Biochemist: The target is a DUF1491 domain-containing protein from Alphaproteobacteria: MLAMIVKLTCMTDGRLPTDLWVKAHVRRCSTEGVPVIVARRGDPHSGIVILKINQHDAGCRVMGQIRDLDGELGWLEALNGELVPEAEADAYIARQAERDPDLWVIEIEDRLGRHWVDGEII

The starting binder is a nanobody, numbered sequentially along its chain: EVQLVESGGGVVQPGRSLRLSCAASGFTYKNDKQHWVRQAPGKGLEWIGNIDSGGTKNYNPSLKSLVTISRDDSTNTLYLQMNSLRAEDTAIYYCARYDEDEDDYSEYDEDYWGKGTLVTVSS

Here is the predicted structure of the unmutated complex.
């Protein structure tokens, strides 16, 4: 029963398994000279990703994966898309991680706020 | 020094079949997964499928009827069989391989991915 449930959640999605997506993203950012930190390891197959974009003195932006009504995976700009102090971003992320043990937390450190994610921003 | 080298790409006519290879050298992982991924022009990465350390195969449901993944452990080679190719299958095809027990994802590692082999489906 559990195996059938896991299989169904993957059947409509051609996206990379989360651990492979993370490895690919770290590689992408590294070729641009942008540091990436995997602050929290989640479920390797179907964990969702929260992205902390650290713009240093300008603050942090947070983006999280979310499924729309059709089940398609996209990105939500958390905290109204605003740059916030790092402590506020960390507090938000900590609350999400407390509620979802499968969550990945990725930090990208770039003064220009670059993140290179593919897919729809909602 | 670890290397993944894809081969078998090229220009093929629609409706034909093609087998891609990914030869690995310079490492012995005990618990690795091996993936096929493709990227069509102007699009993001699309997962094709994998084979895990125990030999279990998993496929992208939208491609399952068109592809077969296999490997030969004696030659350390991963294969992708593609059938009934269409123009939409035009892409760069990559293999990716990593240890299931990897615990540091923050380091860049060129050995996780091959350089890709281009498949062009054109009449």
């Amino acid at each position: 029963m559990l195996a059938m449930i896991v299989k169904l959640t993957c059947m409509t999605d051609g996206r990379l398994p989360t651990d492979l997506w993370v490895k690919a993203h770290v590689r992408r950012c590294s070729t641009e000279g942008v540091p990436v930190i995997v602050a929290r390891r989640g479920d390797p197959h179907s964990g969702i990703v929260i992205l902390k974009i650290n713009q240093h003195d300008a603050g942090c932006r947070v983006m999280g994966q979310i499924r729309d009504l059709d089940g398609e995976l996209g990105w939500l700009e958390a905290l109204n898309g605003e740059l916030v102090p790092e402590a506020e971003a960390d507090a938000y992320i900590a609350r999400q991680a407390e509620r979802d043990p499968d969550l990945w937390v990725i930090e990208i450190e770039d003064r220009l706020g670059r993140h290179w994610v593919d897919g729809e921003i909602i | 020094e670890v290397q993944l080298v894809e081969s078998g790409g090229g220009v093929v006519q629609p409706g034909r079949s093609l087998r891609l290879s990914c030869a690995a050298s310079g490492f012995t992982y005990k618990n690795d997964k091996q993936h096929w991924v493709r990227q069509a022009p102007g699009k993001g990465l699309e997962w094709i499928g994998n084979i895990d350390s125990g030999g279990t195969k998993n496929y992208n449901p939208s491609l399952k009827s068109l592809v077969t993944i296999s490997r030969d452990d004696s030659t350390n080679t991963l294969y992708l069989q593609m059938n009934s190719l269409r123009a939409e299958d035009t892409a760069i095809y990559y293999c990716a391989r990593y240890d299931e027990d990897e615990d540091d994802y923050s380091e860049y590692d060129e050995d996780y991915w091959g350089k890709g082999t281009l498949v062009t489906v054109s009449s």

Where do they meet?

Structural biologist: Every structure and outcome here is a computed prediction, with no binding measured. The binder's framework covers the target's Gly14 to Pro17 loop, while its third binding loop, CDR3, lies across the target helix bearing Asp19, Leu20 and Lys23 and reaches target Val38, Arg41 and Trp104.

Biochemist: Binder Tyr98 hydrogen-bonds to target Asp19, and Tyr105 packs between that helix and Trp104. Binder Asp103 grazes Arg41, and Tyr112 has no stable contact. Does Y98L/D103S/Y105V/Y112I leave affinity intact?

Structural biologist: No, predicted affinity drops sharply, and no reliable pose emerges. Losing two interface rings is a plausible cause, though no mutation is isolated.

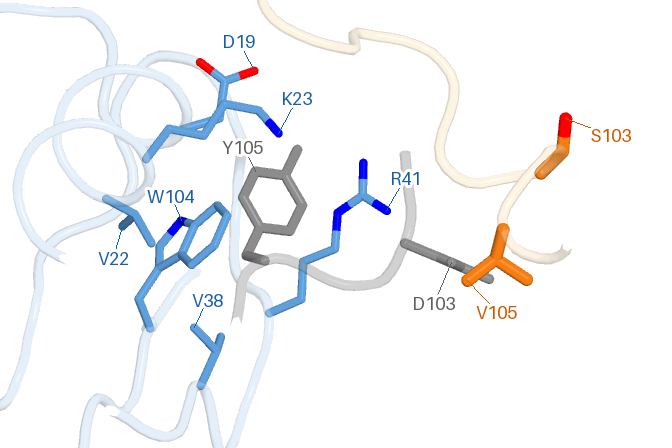
Y105V and D103S overlaid on the earlier pose, with old side chains gray, new ones orange, and target residues, including Arg41 and Trp104, blue. These views use one predicted model apiece and draw its polar contacts as dashes; only those that persist from model to model count as bonds in the text.

Biochemist: Binder Ser106 brushes target Val26 and the Val36 to Val38 strand. Is it correct that S106V outperforms the starting design?

Structural biologist: Incorrect; it is predicted to do far worse and cannot be placed confidently. A branched side chain may crowd the strand.

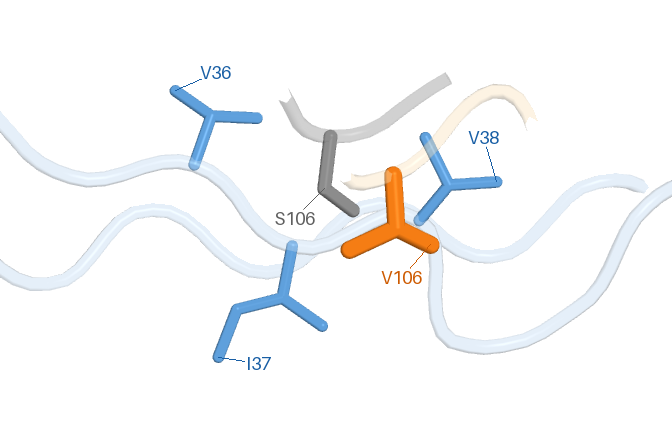
S106V beside target Val36, Ile37 and Val38.

Biochemist: Binder Tyr105 touches target Asp19, Val22, Lys23, Val38, Arg41 and Trp104. Does Y105W make a weaker or stronger partner?

Structural biologist: Stronger, by prediction, and it becomes the current lead. Tryptophan keeps those contacts except Val22, and binder Glu46 now meets target Gly14. The broader ring probably fills this hollow better.

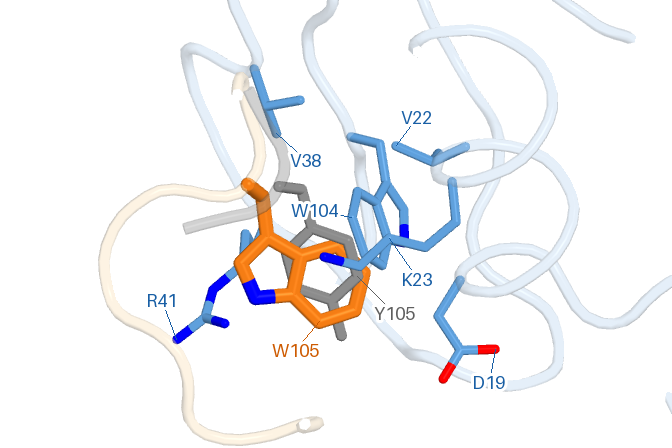
Y105W among target Asp19, Lys23, Val38, Arg41 and Trp104.

Biochemist: Binder Asn50 makes no lasting target contact. Does adding N50Y preserve affinity?

Structural biologist: No, modelled affinity falls steeply, with no dependable pose. Lost asparagine contacts cannot explain that; perhaps the ring lacks room.

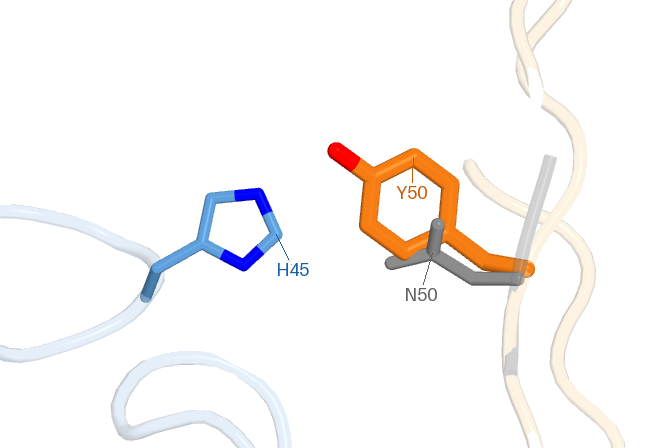
N50Y overlaid on the earlier pose, near target His45.

Biochemist: Binder Tyr98 bonds to target Asp19, Trp105 fills the hollow, and Tyr108 rests against target Arg27 and Ser30. Is it correct that Y98F/W105Y/Y108F beats the current lead?

Structural biologist: Incorrect; the prediction is much poorer and the pose uncertain. Phenylalanine lacks the hydroxyl for the Asp19 bond, and the tryptophan is gone, so several losses may combine.

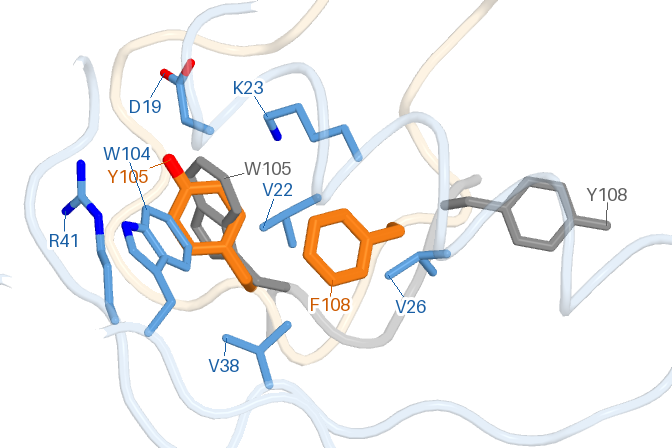
W105Y and Y108F with target Lys23, Val26, Val38 and Trp104.

Biochemist: Binder Asp111 forms a salt bridge with target Lys23, and its backbone bonds to Arg27. Is the D111M design weaker or stronger?

Structural biologist: Much weaker, the model suggests. Methionine keeps the backbone bond and lies against target Lys23 and Ala24, but binder Tyr98 and Tyr108 lose their packing against Asp19 and Arg27, respectively. The new contact apparently cannot repay those losses and the missing salt bridge.

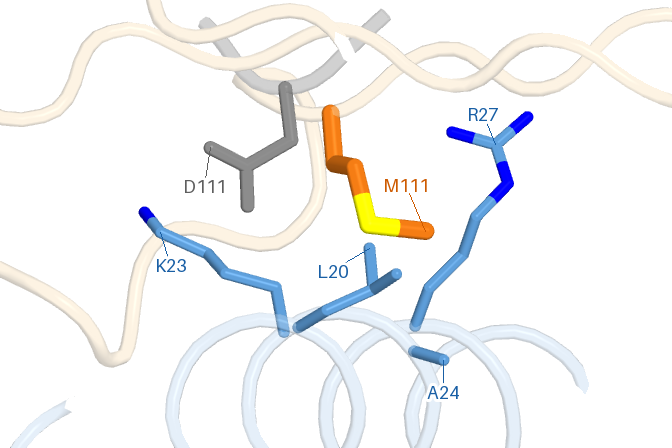
D111M beside target Leu20, Lys23, Ala24 and Arg27.

Biochemist: Binder His35 sits against target Leu20. Does affinity survive H35W?

Structural biologist: No, predicted affinity drops. Tryptophan reaches target Leu16 and Pro17 as well as Leu20, but the binder sits differently, suggesting that the original arrangement cannot house it.

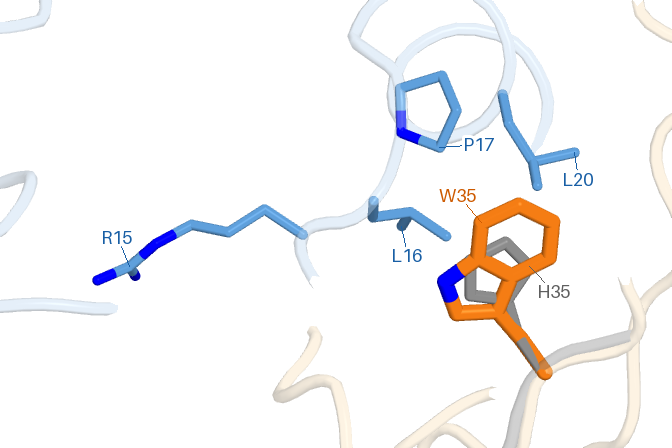
H35W near target Leu16, Pro17 and Leu20, with the old binder overlaid on the new pose.

Biochemist: In the current lead, Ser106 hydrogen-bonds to the backbone of target Val38, while binder Tyr98 and Trp105 both touch Asp19 and Lys23. Is it correct that Y98F/W105Y/S106T binds better?

Structural biologist: Incorrect; it is expected to underperform badly, with no settled pose. Threonine retains a hydroxyl, but its methyl may crowd the strand, and either aromatic change could also contribute.

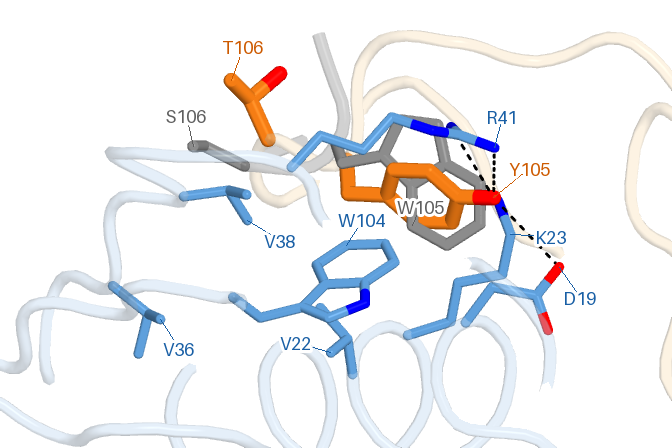
W105Y and S106T with target Val36, Val38, Arg41 and Trp104.

Biochemist: Does S106I alone, replacing that serine bonded to target Val38, give a weaker or stronger partner?

Structural biologist: Far weaker, by prediction, and its placement is unreliable. Like valine, isoleucine adds bulk and removes the hydroxyl, and both probably matter.

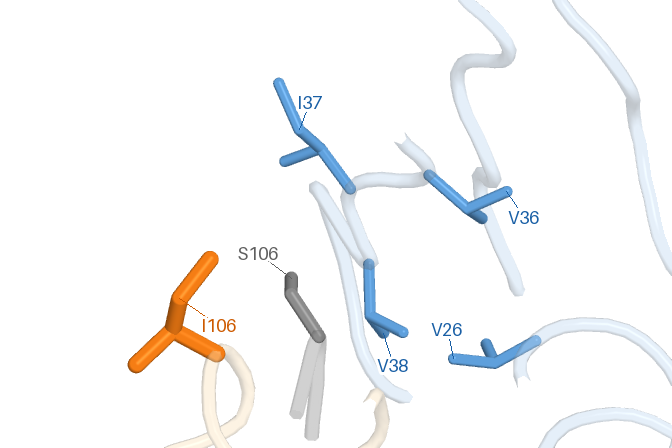
S106I beside target Val26, Val36, Ile37 and Val38.

Biochemist: Binder Lys57 and Glu110 have no stable contacts, Tyr108 touches target Arg27 and Ser30, and Asp111 pairs with target Lys23. Does K57I/Y108P/E110G/D111M leave affinity intact?

Structural biologist: Predicted affinity actually increases, making this the current lead. Ile57 stays uninvolved, Pro108 meets target Val26 and Ser30, and the Gly110 backbone bonds to Lys23. Met111 makes the same contacts as when it hurt alone. Rigid proline and flexible glycine may reshape the loop to accommodate it, but credit belongs to the set.

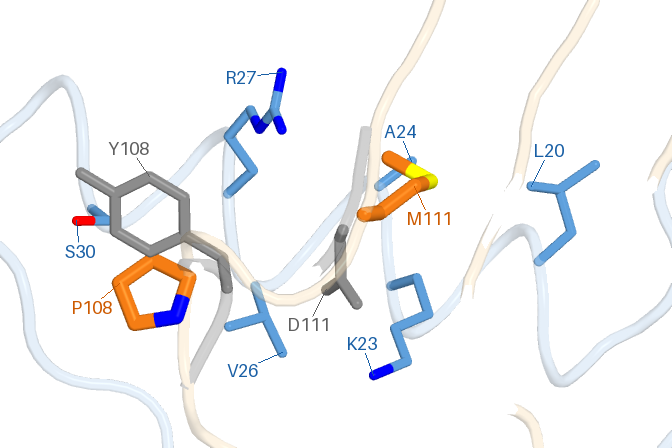
D111M and Y108P along target Lys23, Ala24, Val26, Arg27 and Ser30.

Biochemist: Binder Glu100 lies near the like-charged target Asp19 and bonds through its backbone to Arg41. Binder Trp105 occupies the hollow, while Pro108 and Met111 line the helix. Is it correct that E100W/W105Q/P108K/M111W outperforms the current lead?

Structural biologist: Incorrect; computed binding is far worse, without a trustworthy pose. Any relief of charge repulsion is probably outweighed by losing Trp105 or adding bulk elsewhere.

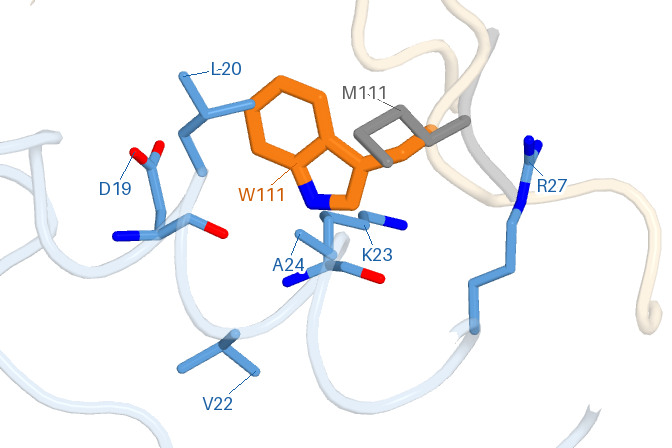
M111W overlaid on the earlier pose, near target Lys23, Ala24 and Arg27.

Biochemist: Binder Lys33 forms a salt bridge with target Asp19, Ser106 bonds to the strand, and Pro108 touches target Val26 and Ser30. Is K33R/S106K/P108Y weaker or stronger?

Structural biologist: Much weaker in the model. Arg33 keeps the bridge, but Lys106 only grazes target Val38, Tyr108 finds no steady partner, and binder Gly110 loses its bond to Lys23. That suggests a disturbed CDR3.

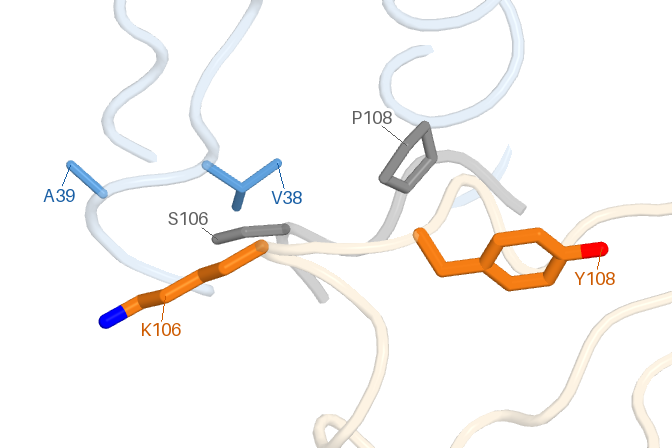
P108Y and S106K with target Val38 and Ala39, the old binder overlaid on the new pose.

Biochemist: Binder Trp105, Gly110 and Met111 all engage target Lys23, with Pro108 farther along the helix. Does reverting them through W105Y/P108Y/G110E/M111D preserve affinity?

Structural biologist: No, expected affinity falls greatly. Tyr105 returns to the hollow and Tyr108 hydrogen-bonds to target Arg27, but Glu110 and Asp111 make no lasting contact. A looser hold on Lys23 may be responsible.

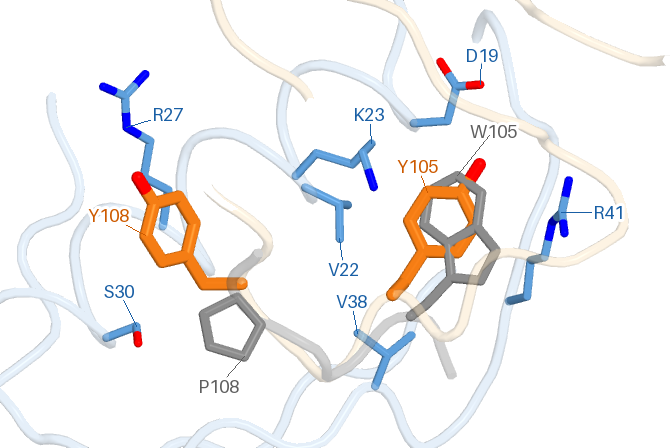
W105Y and P108Y with target Lys23, Arg27, Ser30 and Val38.

Biochemist: Binder His35 now touches target Pro17 and Leu20. Is it correct that H35L improves binding?

Structural biologist: Incorrect; it is predicted to be far worse. Leucine keeps Leu20, but the binder shifts. Despite new contacts elsewhere, its Val37 and Leu45 leave target Leu16, and its Trp47 loses a backbone bond to Gly14. Since tryptophan also alters the pose, histidine probably helps seat the framework.

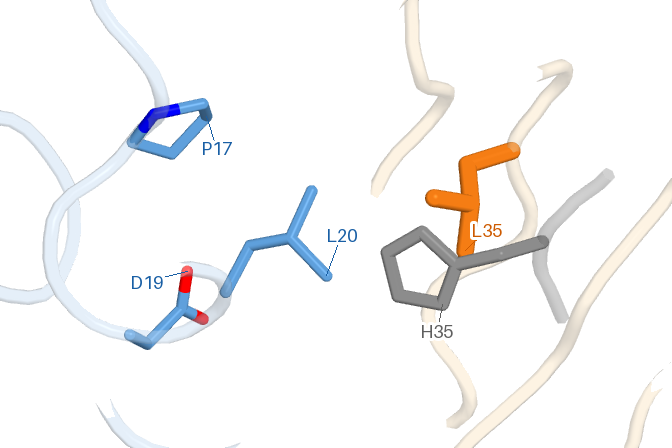
H35L beside target Pro17, Asp19 and Leu20.

Biochemist: Binder Asp52 has no consistent target contact. Is D52N a weaker or stronger partner?

Structural biologist: Apparently neither; predicted binding is about level, so the current lead stays. Asn52 also makes no stable contact, which may explain the indifference.

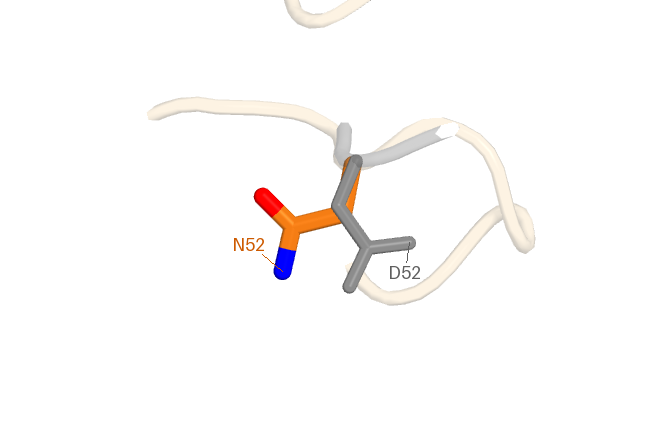
D52N, with no target residue close enough to draw.

Biochemist: Binder Glu102 forms a salt bridge with target Lys23, Asp103 has no steady partner, and Glu107 skims target Val26. Does E102D/D103E/E107K leave affinity intact?

Structural biologist: Modelled affinity actually rises, and this becomes the current lead. The new residues have the same contacts as the old, so those do not explain the gain. Binder Pro108 loses target Val26, while binder Glu100 no longer sits close to Asp19, possibly easing repulsion, though D52N shows that same separation without benefit.

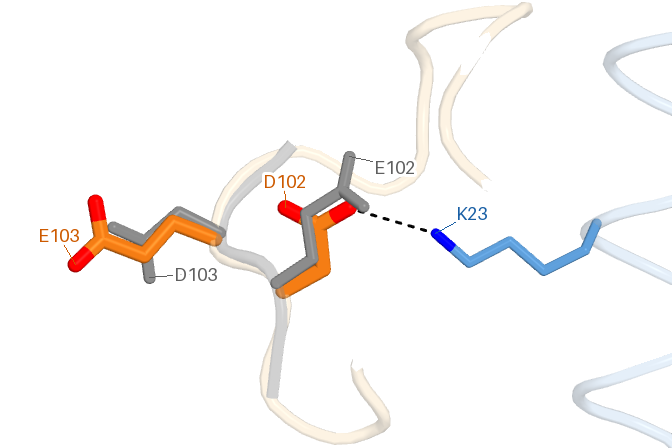
E102D and D103E with target Lys23.

Biochemist: Binder Tyr98 hydrogen-bonds to target Asp19 and the Leu20 backbone, Trp105 fills the hollow, and Ser106 holds the strand. Is it correct that Y98V/W105K/S106W outperforms the current lead?

Structural biologist: Incorrect; predicted binding is far weaker. In a shifted pose, Trp106 takes over the hollow, Lys105 has no stable contact, and Val98 touches only target Lys23. The salt bridges from binder Lys33 and Asp102 vanish, so the relocated ring apparently cannot sustain the surrounding network.

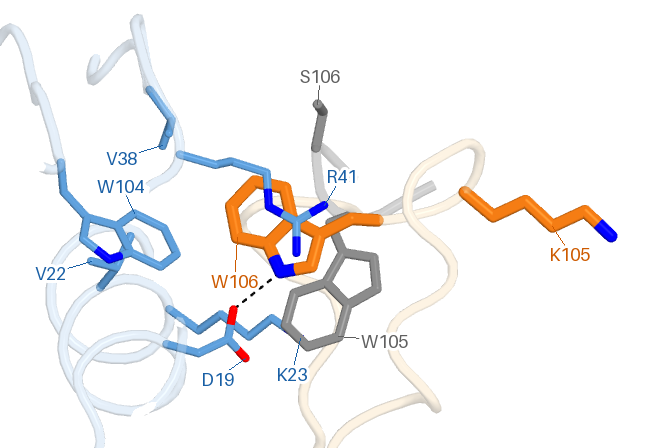
S106W and W105K near target Asp19, Lys23, Val38 and Trp104, with the old binder overlaid on the new pose.

Biochemist: Which design is best overall?

Structural biologist: The one carrying K57I/E102D/D103E/Y105W/E107K/Y108P/E110G/D111M, predicted to bind far better than the start, with a confidently modelled interface: EVQLVESGGGVVQPGRSLRLSCAASGFTYKNDKQHWVRQAPGKGLEWIGNIDSGGTINYNPSLKSLVTISRDDSTNTLYLQMNSLRAEDTAIYYCARYDEDDEDWSKPDGMYWGKGTLVTVSS

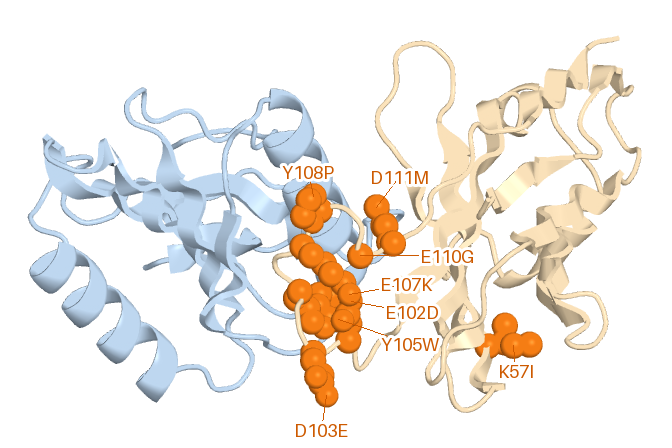
The final complex, with the target pale blue, the binder pale orange and the side chains that differ from the start as orange spheres.

Biochemist: What does this target want from a binder?

Structural biologist: The predictions favor tryptophan at binder position 105, against target Val38, Arg41 and Trp104, a small serine at 106 to bond with the strand, and histidine at 35 beside Leu20. The favored designs all retain Tyr98, although it is never changed alone, and framework Val37, Leu45 and Trp47 around target Leu16.

Target Asp19 is met by binder Lys33 and Tyr98, and target Lys23 by an acidic residue at 102 and the Gly110 backbone. Binder Pro108, Gly110 and Met111 are favored as a group, introduced alongside Ile57. The predictions argue against introducing Met111 alone, bulky or branched residues at 106, tyrosine at 50, leucine or tryptophan at 35, and combinations that strip the rings from 98 or 105.